# Minibinder mutations against RecX

The binder covered a largely helical, lysine-rich surface of the regulatory protein RecX from Fastidiosibacteraceae, where leucines, tyrosines and glycines lay among the charged side chains. The design was a 70-residue minibinder, and the target sequence may represent a single domain of the protein.

Target sequence: MSLDNANITDNILLENKARRIIESNQDISTGALIDKLKKKAIPQSMIDKLVIVDEAQQLNNVLRRISSKYPLIKGKTDYDKKQKLLKYLLGKGFDYQLVQKGIDGYFNKNNG

Starting binder: MNYSLEEKMAMLRSYAESIKANKHFKLLFESVEKDPTPDRINEMFAIYLVFKAFDDDEDFYKEFGGDLDD

Predicted structure:
């Protein structure tokens, strides 16, 4: 059927577009990647299928941002600085548990 | 002293609908609404408290303001 062939072709093109976006954006948060995909009209079912979280990659992305920002953060205590980092990284769209792991790892390494 | 899960959801929804809510917060809350288990609600509420703590903090926005979007 002509309409069935058009729908299959549209899904293939859309999936290829999504894969290119995913491949081009490995240095941002999973949340930011999902936002970019939604803005390009990628349906949620396709996002769920295609976006596979690489936790090691995402932790590395978090740690790079912590290393870059921590020297610039003003705070009276380590707790204050940790809370600022937490808001910053969550605001970038990083996963909450991953951000906590990154922050704890950074401060434990520097406390030693 | 502690909020019920229903109260937490109401507070989360109110914040997610406000102009202060970050786009990633809104997306995450939408996900929680679709499957609102107690663990997911409580984690989201912890995130909410972090965002709310700095909403009016001018020093935070000076330090991070231009670097909040990817």
């Amino acid at each position: 059927m002509s309409l069935d062939n058009a729908n299959i072709t549209d899904n293939i093109l859309l999936e290829n577009k999504a894969r290119r976006i995913i491949e081009s954006n490995q240095d941002i948060s999973t949340g930011a990647l999902i936002d970019k995909l939604k803005k390009k009209a990628i349906p949620q079912s396709m996002i769920d299928k295609l976006v596979i979280v690489d936790e090691a990659q995402q932790l590395n992305n978090v740690l790079r941002r912590i290393s870059s920002k921590y020297p610039l953060i003003k705070g009276k205590t380590d707790y204050d600085k940790k809370q600022k980092l937490l808001k910053y990284l969550l605001g970038k769209g990083f996963d909450y548990q991953l951000v906590q792991k990154g922050i704890d790892g950074y401060f434990n390494k520097n406390n030693g | 002293m502690n909020y019920s899960l229903e109260e937490k959801m109401a507070m989360l929804r109110s914040y997610a609908e406000s102009i202060k809510a970050n786009k990633h917060f809104k997306l995450l809350f939408e996900s929680v609404e679709k499957d609102p288990t107690p663990d997911r609600i409580n984690e989201m509420f912890a995130i909410y408290l972090v965002f709310k703590a700095f909403d009016d903090d001018e020093d935070f926005y000076k330090e991070f303001g231009g670097d909040l979007d990817d």

Every structure and every verdict on binding here came from modelling, not from measurement. Each step made one mutation in the baseline, the best design up to that point, and was compared with it.

At the start, the binder's second helix lay against target G31, A32, D35 and the loop around K92. Its third helix crossed target Q83 to G91 and reached Y96, while its fourth helix and acidic tail met target R65, K69, I73, K74, K84, K87, Y88 and K92.

Step 1. H to N at position 24 was predicted to be harmful. In the binder's second helix, the histidine had rested against target G31, A32, K92 and G93 and hydrogen-bonded to the K92 backbone. Asparagine bonded to the G91 backbone instead and packed only against G93. Glycine and alanine leave the backbone exposed, and the smaller amide probably covered it less well than a ring.

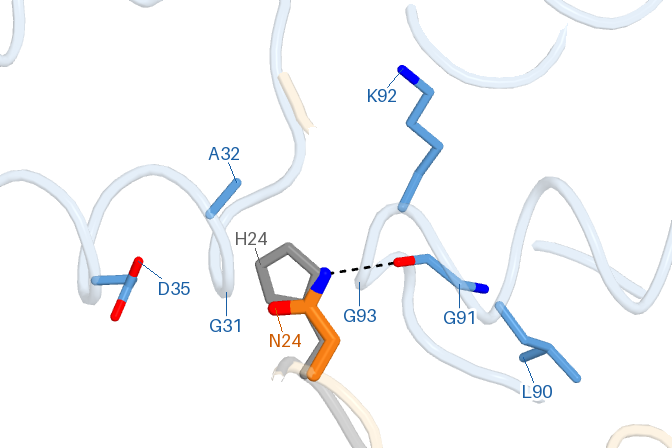
H to N at position 24 near target G31, A32 and G91 to G93, with the old side chain gray, the new one orange and target residues blue. These views use one predicted model apiece and draw its polar contacts as dashes; the text follows the consensus of the predictions, so the two can differ.

Step 2. With F to I at position 51, computed binding went down sharply. This third-helix phenylalanine had lain across target K87, L90 and G91, with a backbone hydrogen bond to K87. The variant could not be placed on the target with confidence. Isoleucine is also hydrophobic, so the ring's size and flatness probably mattered.

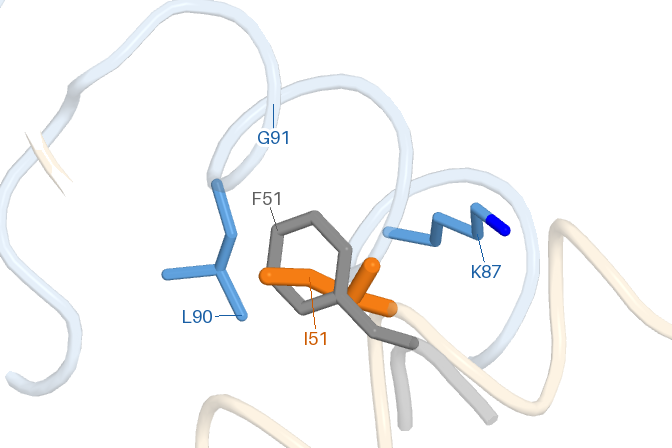
F to I at position 51, overlaid on the baseline pose beside target K87, L90 and G91.

Step 3. E to A at position 43 was predicted to be very harmful. The glutamate, also in the third helix, had leaned on target Y96 and hydrogen-bonded to Q97. Alanine has neither the reach nor the polar tip for this, which may be why no reliable binding arrangement emerged.

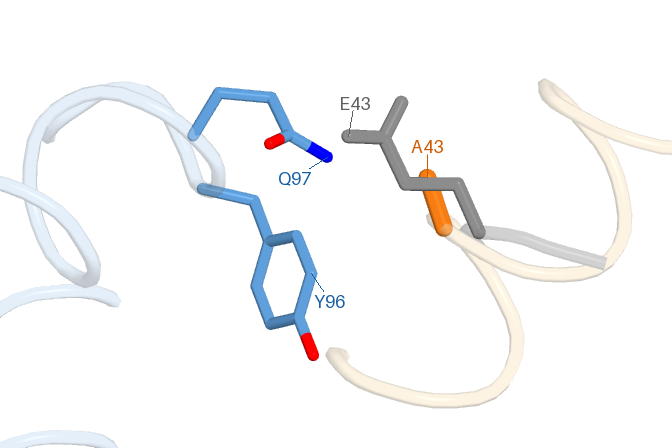
E to A at position 43, overlaid on the baseline pose beside target Y96 and Q97.

Step 4. Computed binding went down with V to S at position 50. From the third helix, valine had touched both target L86 and K87, whereas serine kept only L86. A small hydroxyl side chain was presumably a poor partner for a leucine and the hydrocarbon stem of a lysine.

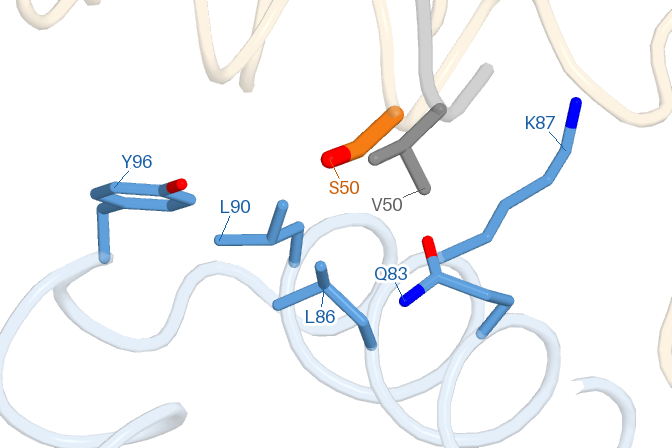
V to S at position 50, with target Q83, L86, K87, L90 and Y96.

Step 5. E to Y at position 43 was predicted to be harmful. Tyrosine gave up the hydrogen bond to target Q97 but formed others to D95 and the Y96 backbone, and it packed against Y96 and Q97. Elsewhere, binder V50 gained target L90, and binder D67 stopped packing against target K69. These contacts did not readily explain the decline.

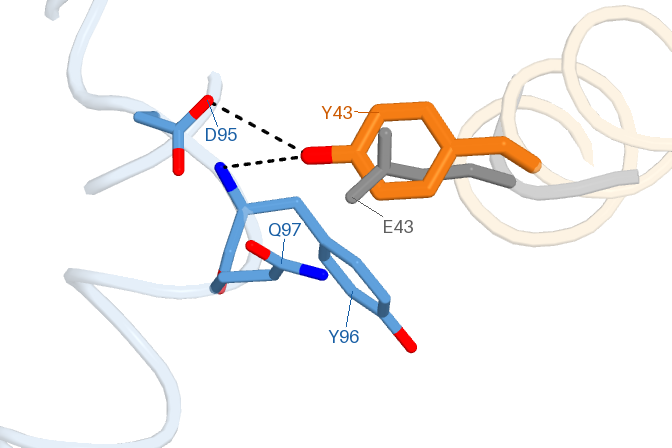
E to Y at position 43, with target D95, Y96 and Q97.

Step 6. H to Y at position 24 was predicted to be harmless but brought no gain, so histidine stayed. Tyrosine covered the same target residues plus G91, without the hydrogen bond to the K92 backbone. The salt bridge from binder D55 to target K87 also disappeared. Taken with step 1, this suggested that a ring's coverage mattered more here than that particular hydrogen bond.

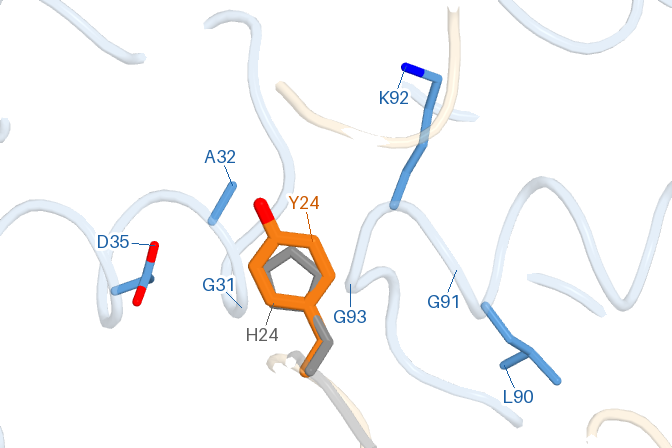
H to Y at position 24, with target G31, A32, D35 and L90 to G93.

Step 7. F to R at position 64 sent computed binding down. The fourth-helix phenylalanine had nestled against target K69, I73 and Y88, while arginine found no lasting contact. Binder D67 lost its hydrogen bond to target Y88, and binder D57 replaced E63 as the salt-bridge partner of target K84. The loss of hydrophobic packing was the likely cause.

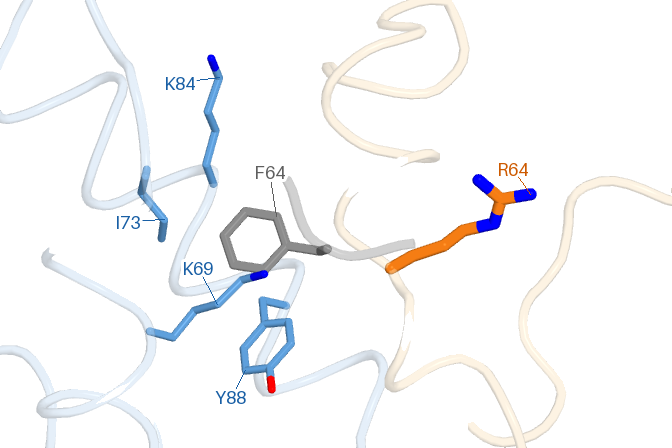
F to R at position 64, with target K69, I73, K84 and Y88.

Step 8. D to M at position 70 left computed binding about level and was not kept. The binder's terminal aspartate had formed salt bridges with target R65 and K92, and methionine made no stable contact. Ion pairs at an exposed, probably mobile chain end may have contributed little.

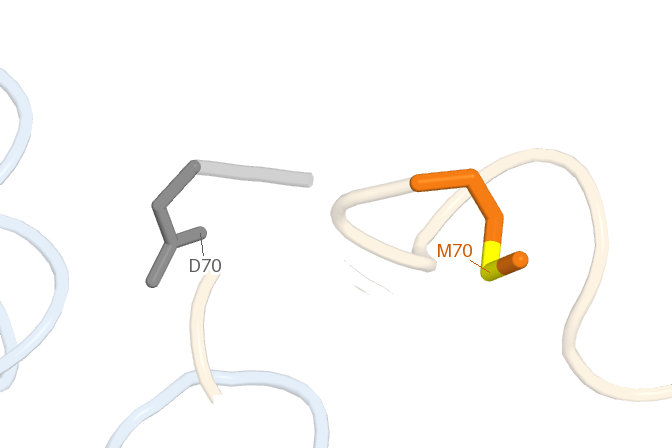
D to M at position 70, with the old binder overlaid on the new pose and no target residue near enough to draw.

Step 9. E to D at position 43 was predicted to be harmful. Aspartate kept the charge but, being one carbon shorter, lost the packing on target Y96 and only grazed Q97. Negative charge without reach was apparently not enough.

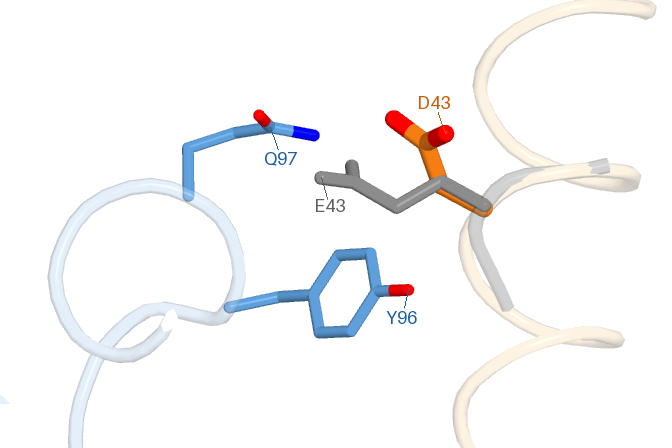
E to D at position 43, with target Y96 and Q97.

Step 10. Computed binding went down steeply after D to A at position 57. This binder loop residue had only brushed target K84, yet the variant had no dependable placement on the target. So faint a contact did not explain the result. The aspartate may have shaped the loop between the third and fourth helices, or supplied useful charge near the target's lysines.

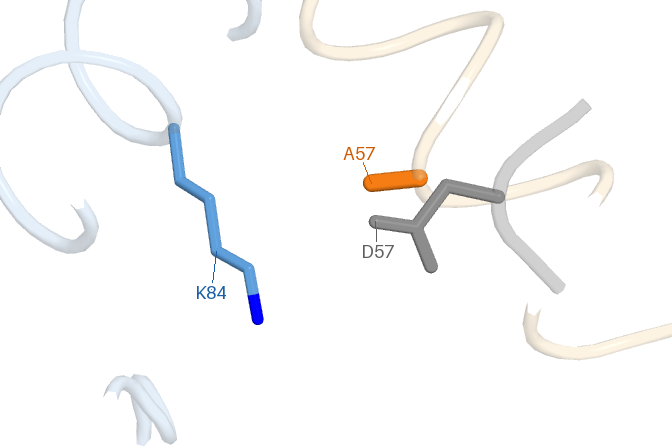
D to A at position 57, overlaid on the baseline pose beside target K84.

Step 11. F to Q at position 64 was predicted to be harmful. Like arginine, glutamine failed to hold the contacts with target K69, I73 and Y88, and the neighbouring interactions rearranged in the same way. Because glutamine is neutral, the missing hydrophobic ring explained both results better than charge repulsion did.

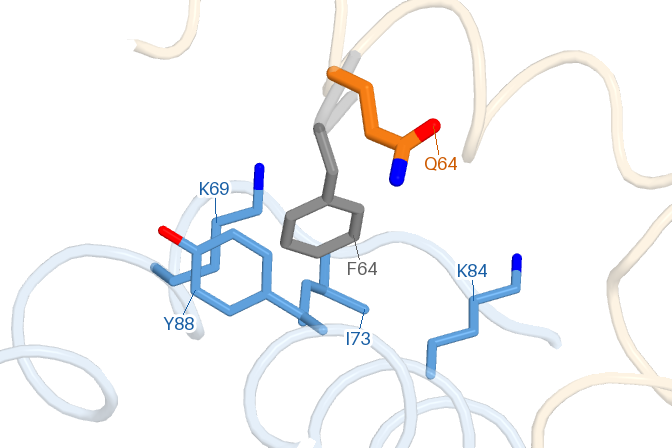
F to Q at position 64, with target K69, I73, K84 and Y88.

Step 12. After K to L at position 23, computed binding went down. The second-helix lysine had formed a salt bridge with target D35 while sitting near the like-charged K39. Leucine still touched D35 but could not pair with it, and binder N22 and H24 each lost some packing. The salt bridge seemed to be worth more than relief from the nearby positive charge.

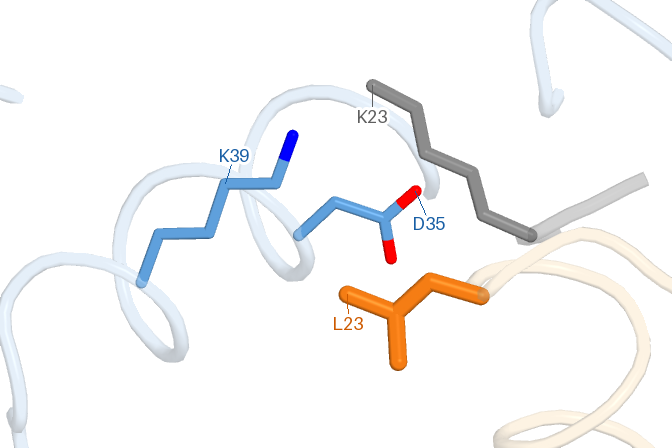
K to L at position 23, with target D35 and K39.

Step 13. F to Y at position 60 was predicted to be harmless, with no advantage to carry forward. Both rings packed from the fourth helix against target K84 and K87, and the added hydroxyl found no partner. Binder E43 lost its hydrogen bond to target Q97 at no apparent cost, so that bond alone was unlikely to explain the sensitivity of position 43.

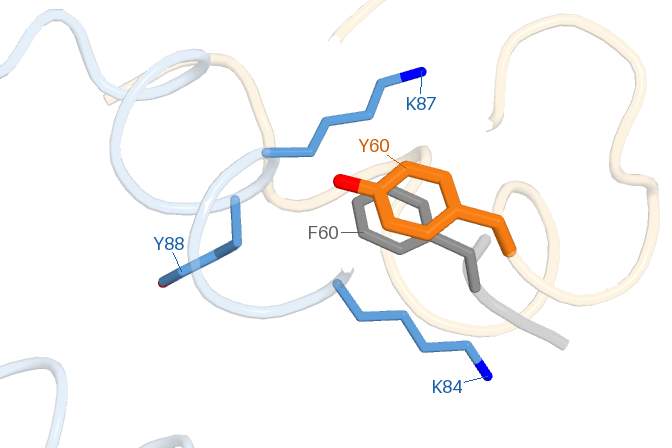
F to Y at position 60, with target K84, K87 and Y88.

Step 14. E to H at position 43 drove computed binding down. Histidine still lay against target Y96 but made no hydrogen bond to Q97 and lacked the negative charge. Touching Y96 was evidently not all that glutamate provided.

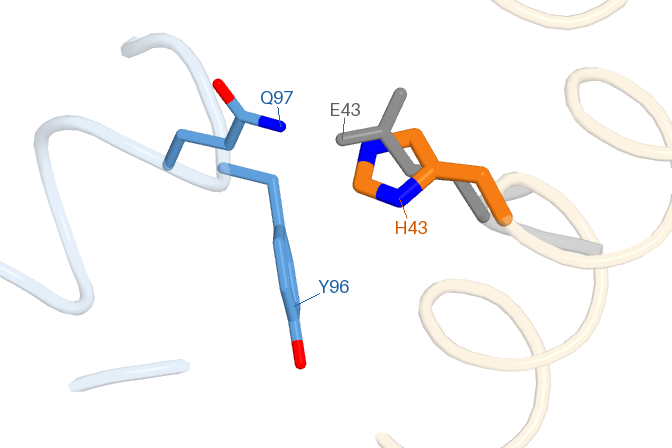
E to H at position 43, with target Y96 and Q97.

Step 15. E to F at position 43 was predicted to be severely harmful. No trustworthy complex was obtained, leaving nothing to compare with glutamate's contacts at target Y96 and Q97. The nonpolar replacements, alanine and phenylalanine, fared worse than tyrosine, aspartate and histidine, which suggested that this position needed a polar group.

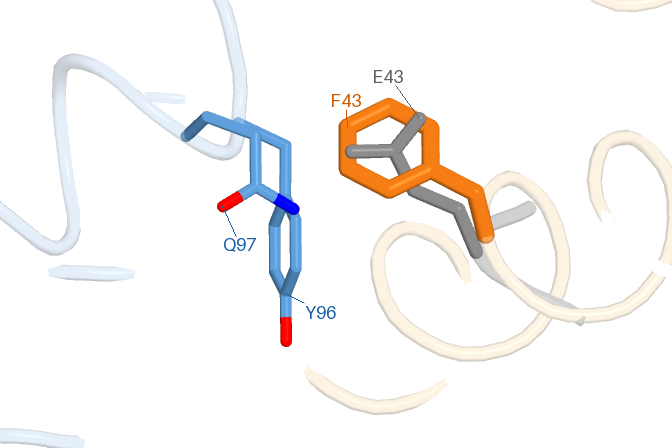
E to F at position 43, overlaid on the baseline pose beside target Y96 and Q97.

Step 16. Computed binding held roughly steady with F to L at position 60, and phenylalanine was retained. Leucine packed against the same target lysines, K84 and K87, although binder F51 and D55 lost their polar links to K87. With step 13, this implied that the lysine stems needed hydrophobic bulk here, aromatic or not.

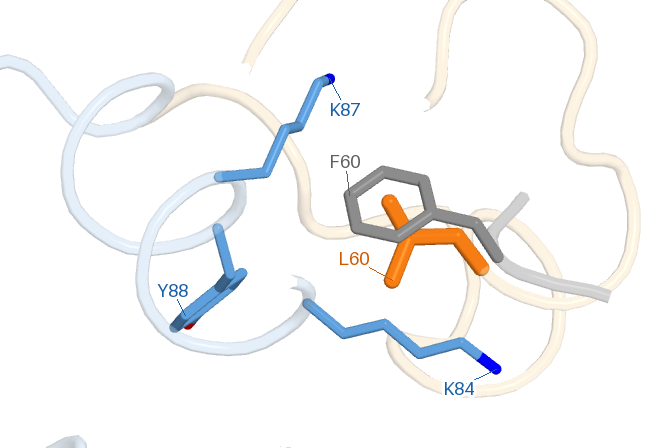
F to L at position 60, with target K84, K87 and Y88.

Step 17. F to E at position 51 was predicted to be strongly harmful. As with isoleucine, the model could not settle on a bound arrangement. A carboxylate might in principle pair with target K87, but it would be a poor substitute for a flat ring over L90 and G91.

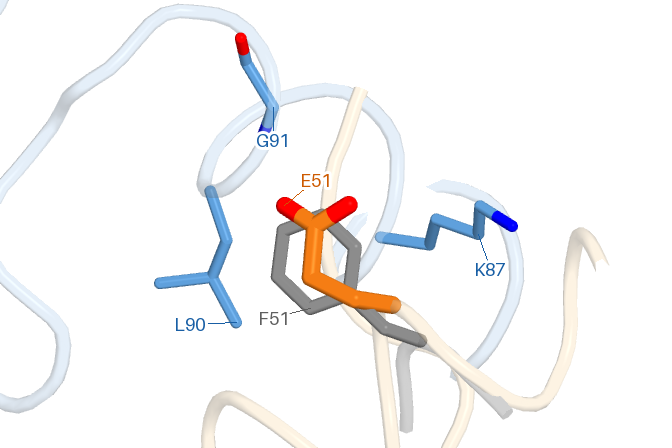
F to E at position 51, overlaid on the baseline pose beside target K87, L90 and G91.

Step 18. E to V at position 63 was predicted to be helpful and entered the baseline. The fourth-helix glutamate had touched target K74 and formed a salt bridge with K84. Valine instead packed against target L72 and I73, with a backbone hydrogen bond to K69. Extending the hydrophobic patch beside binder F64 probably outweighed the lost ion pair.

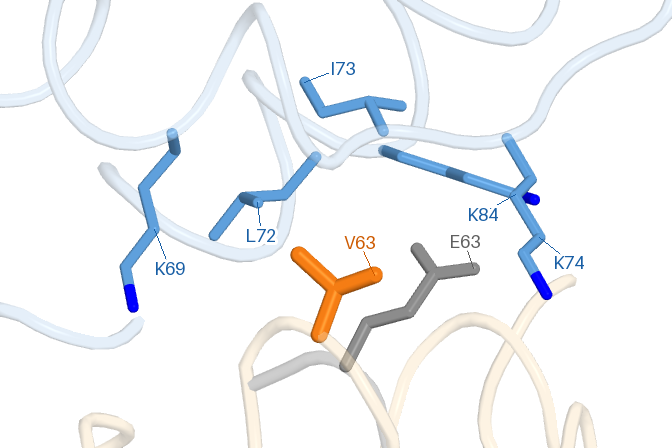
E to V at position 63, with target K69, L72, I73, K74 and K84.

Step 19. With L to R at position 28, computed binding went up, and the mutation was kept alongside V63. The second-helix leucine had made no persistent contact with the target. Arginine packed against target L90 and G93 and hydrogen-bonded to the backbone of L90 and F94, while binder L27 gained contact with target D35. Arginine's length and hydrogen-bond donors likely suited the exposed carbonyls where the target helix ended.

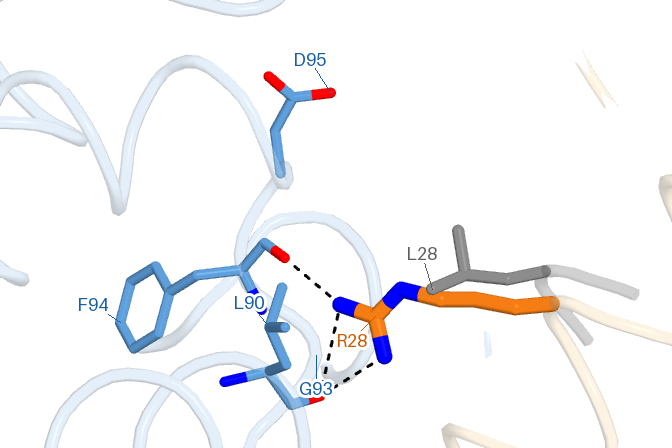
L to R at position 28, with target L90, G93, F94 and D95.

The best design overall combined E to V at position 63 with L to R at position 28. Its modelled interface was confident, and its predicted binding was far better than that of the starting binder.

Final binder: MNYSLEEKMAMLRSYAESIKANKHFKLRFESVEKDPTPDRINEMFAIYLVFKAFDDDEDFYKVFGGDLDD

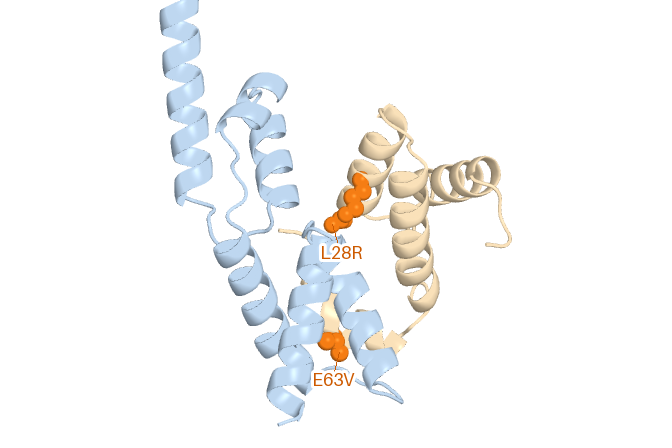
The final complex, with the target pale blue, the binder pale orange and the side chains that differ from the start shown as orange spheres.

Against this target, the predictions favored a hydrophobic centre: phenylalanine at binder position 51 over target K87, L90 and G91, with a nonpolar neighbour such as valine at 50. They favored a second hydrophobic patch from binder V63 and F64 against target L72, I73 and Y88. Binder position 60 accepted phenylalanine, tyrosine or leucine, and position 24 accepted a histidine or tyrosine ring.

Around these, the predictions favored binder K23 for target D35, binder R28 for the target backbone at L90 and F94, glutamate at binder position 43 and aspartate at 57. They argued against polar replacements at 50 and 64, loss of the ring at 24 or 51, and every substitution tried at 43, especially the nonpolar ones. Despite the target's many lysines, the salt bridges from binder positions 63 and 70 appeared dispensable.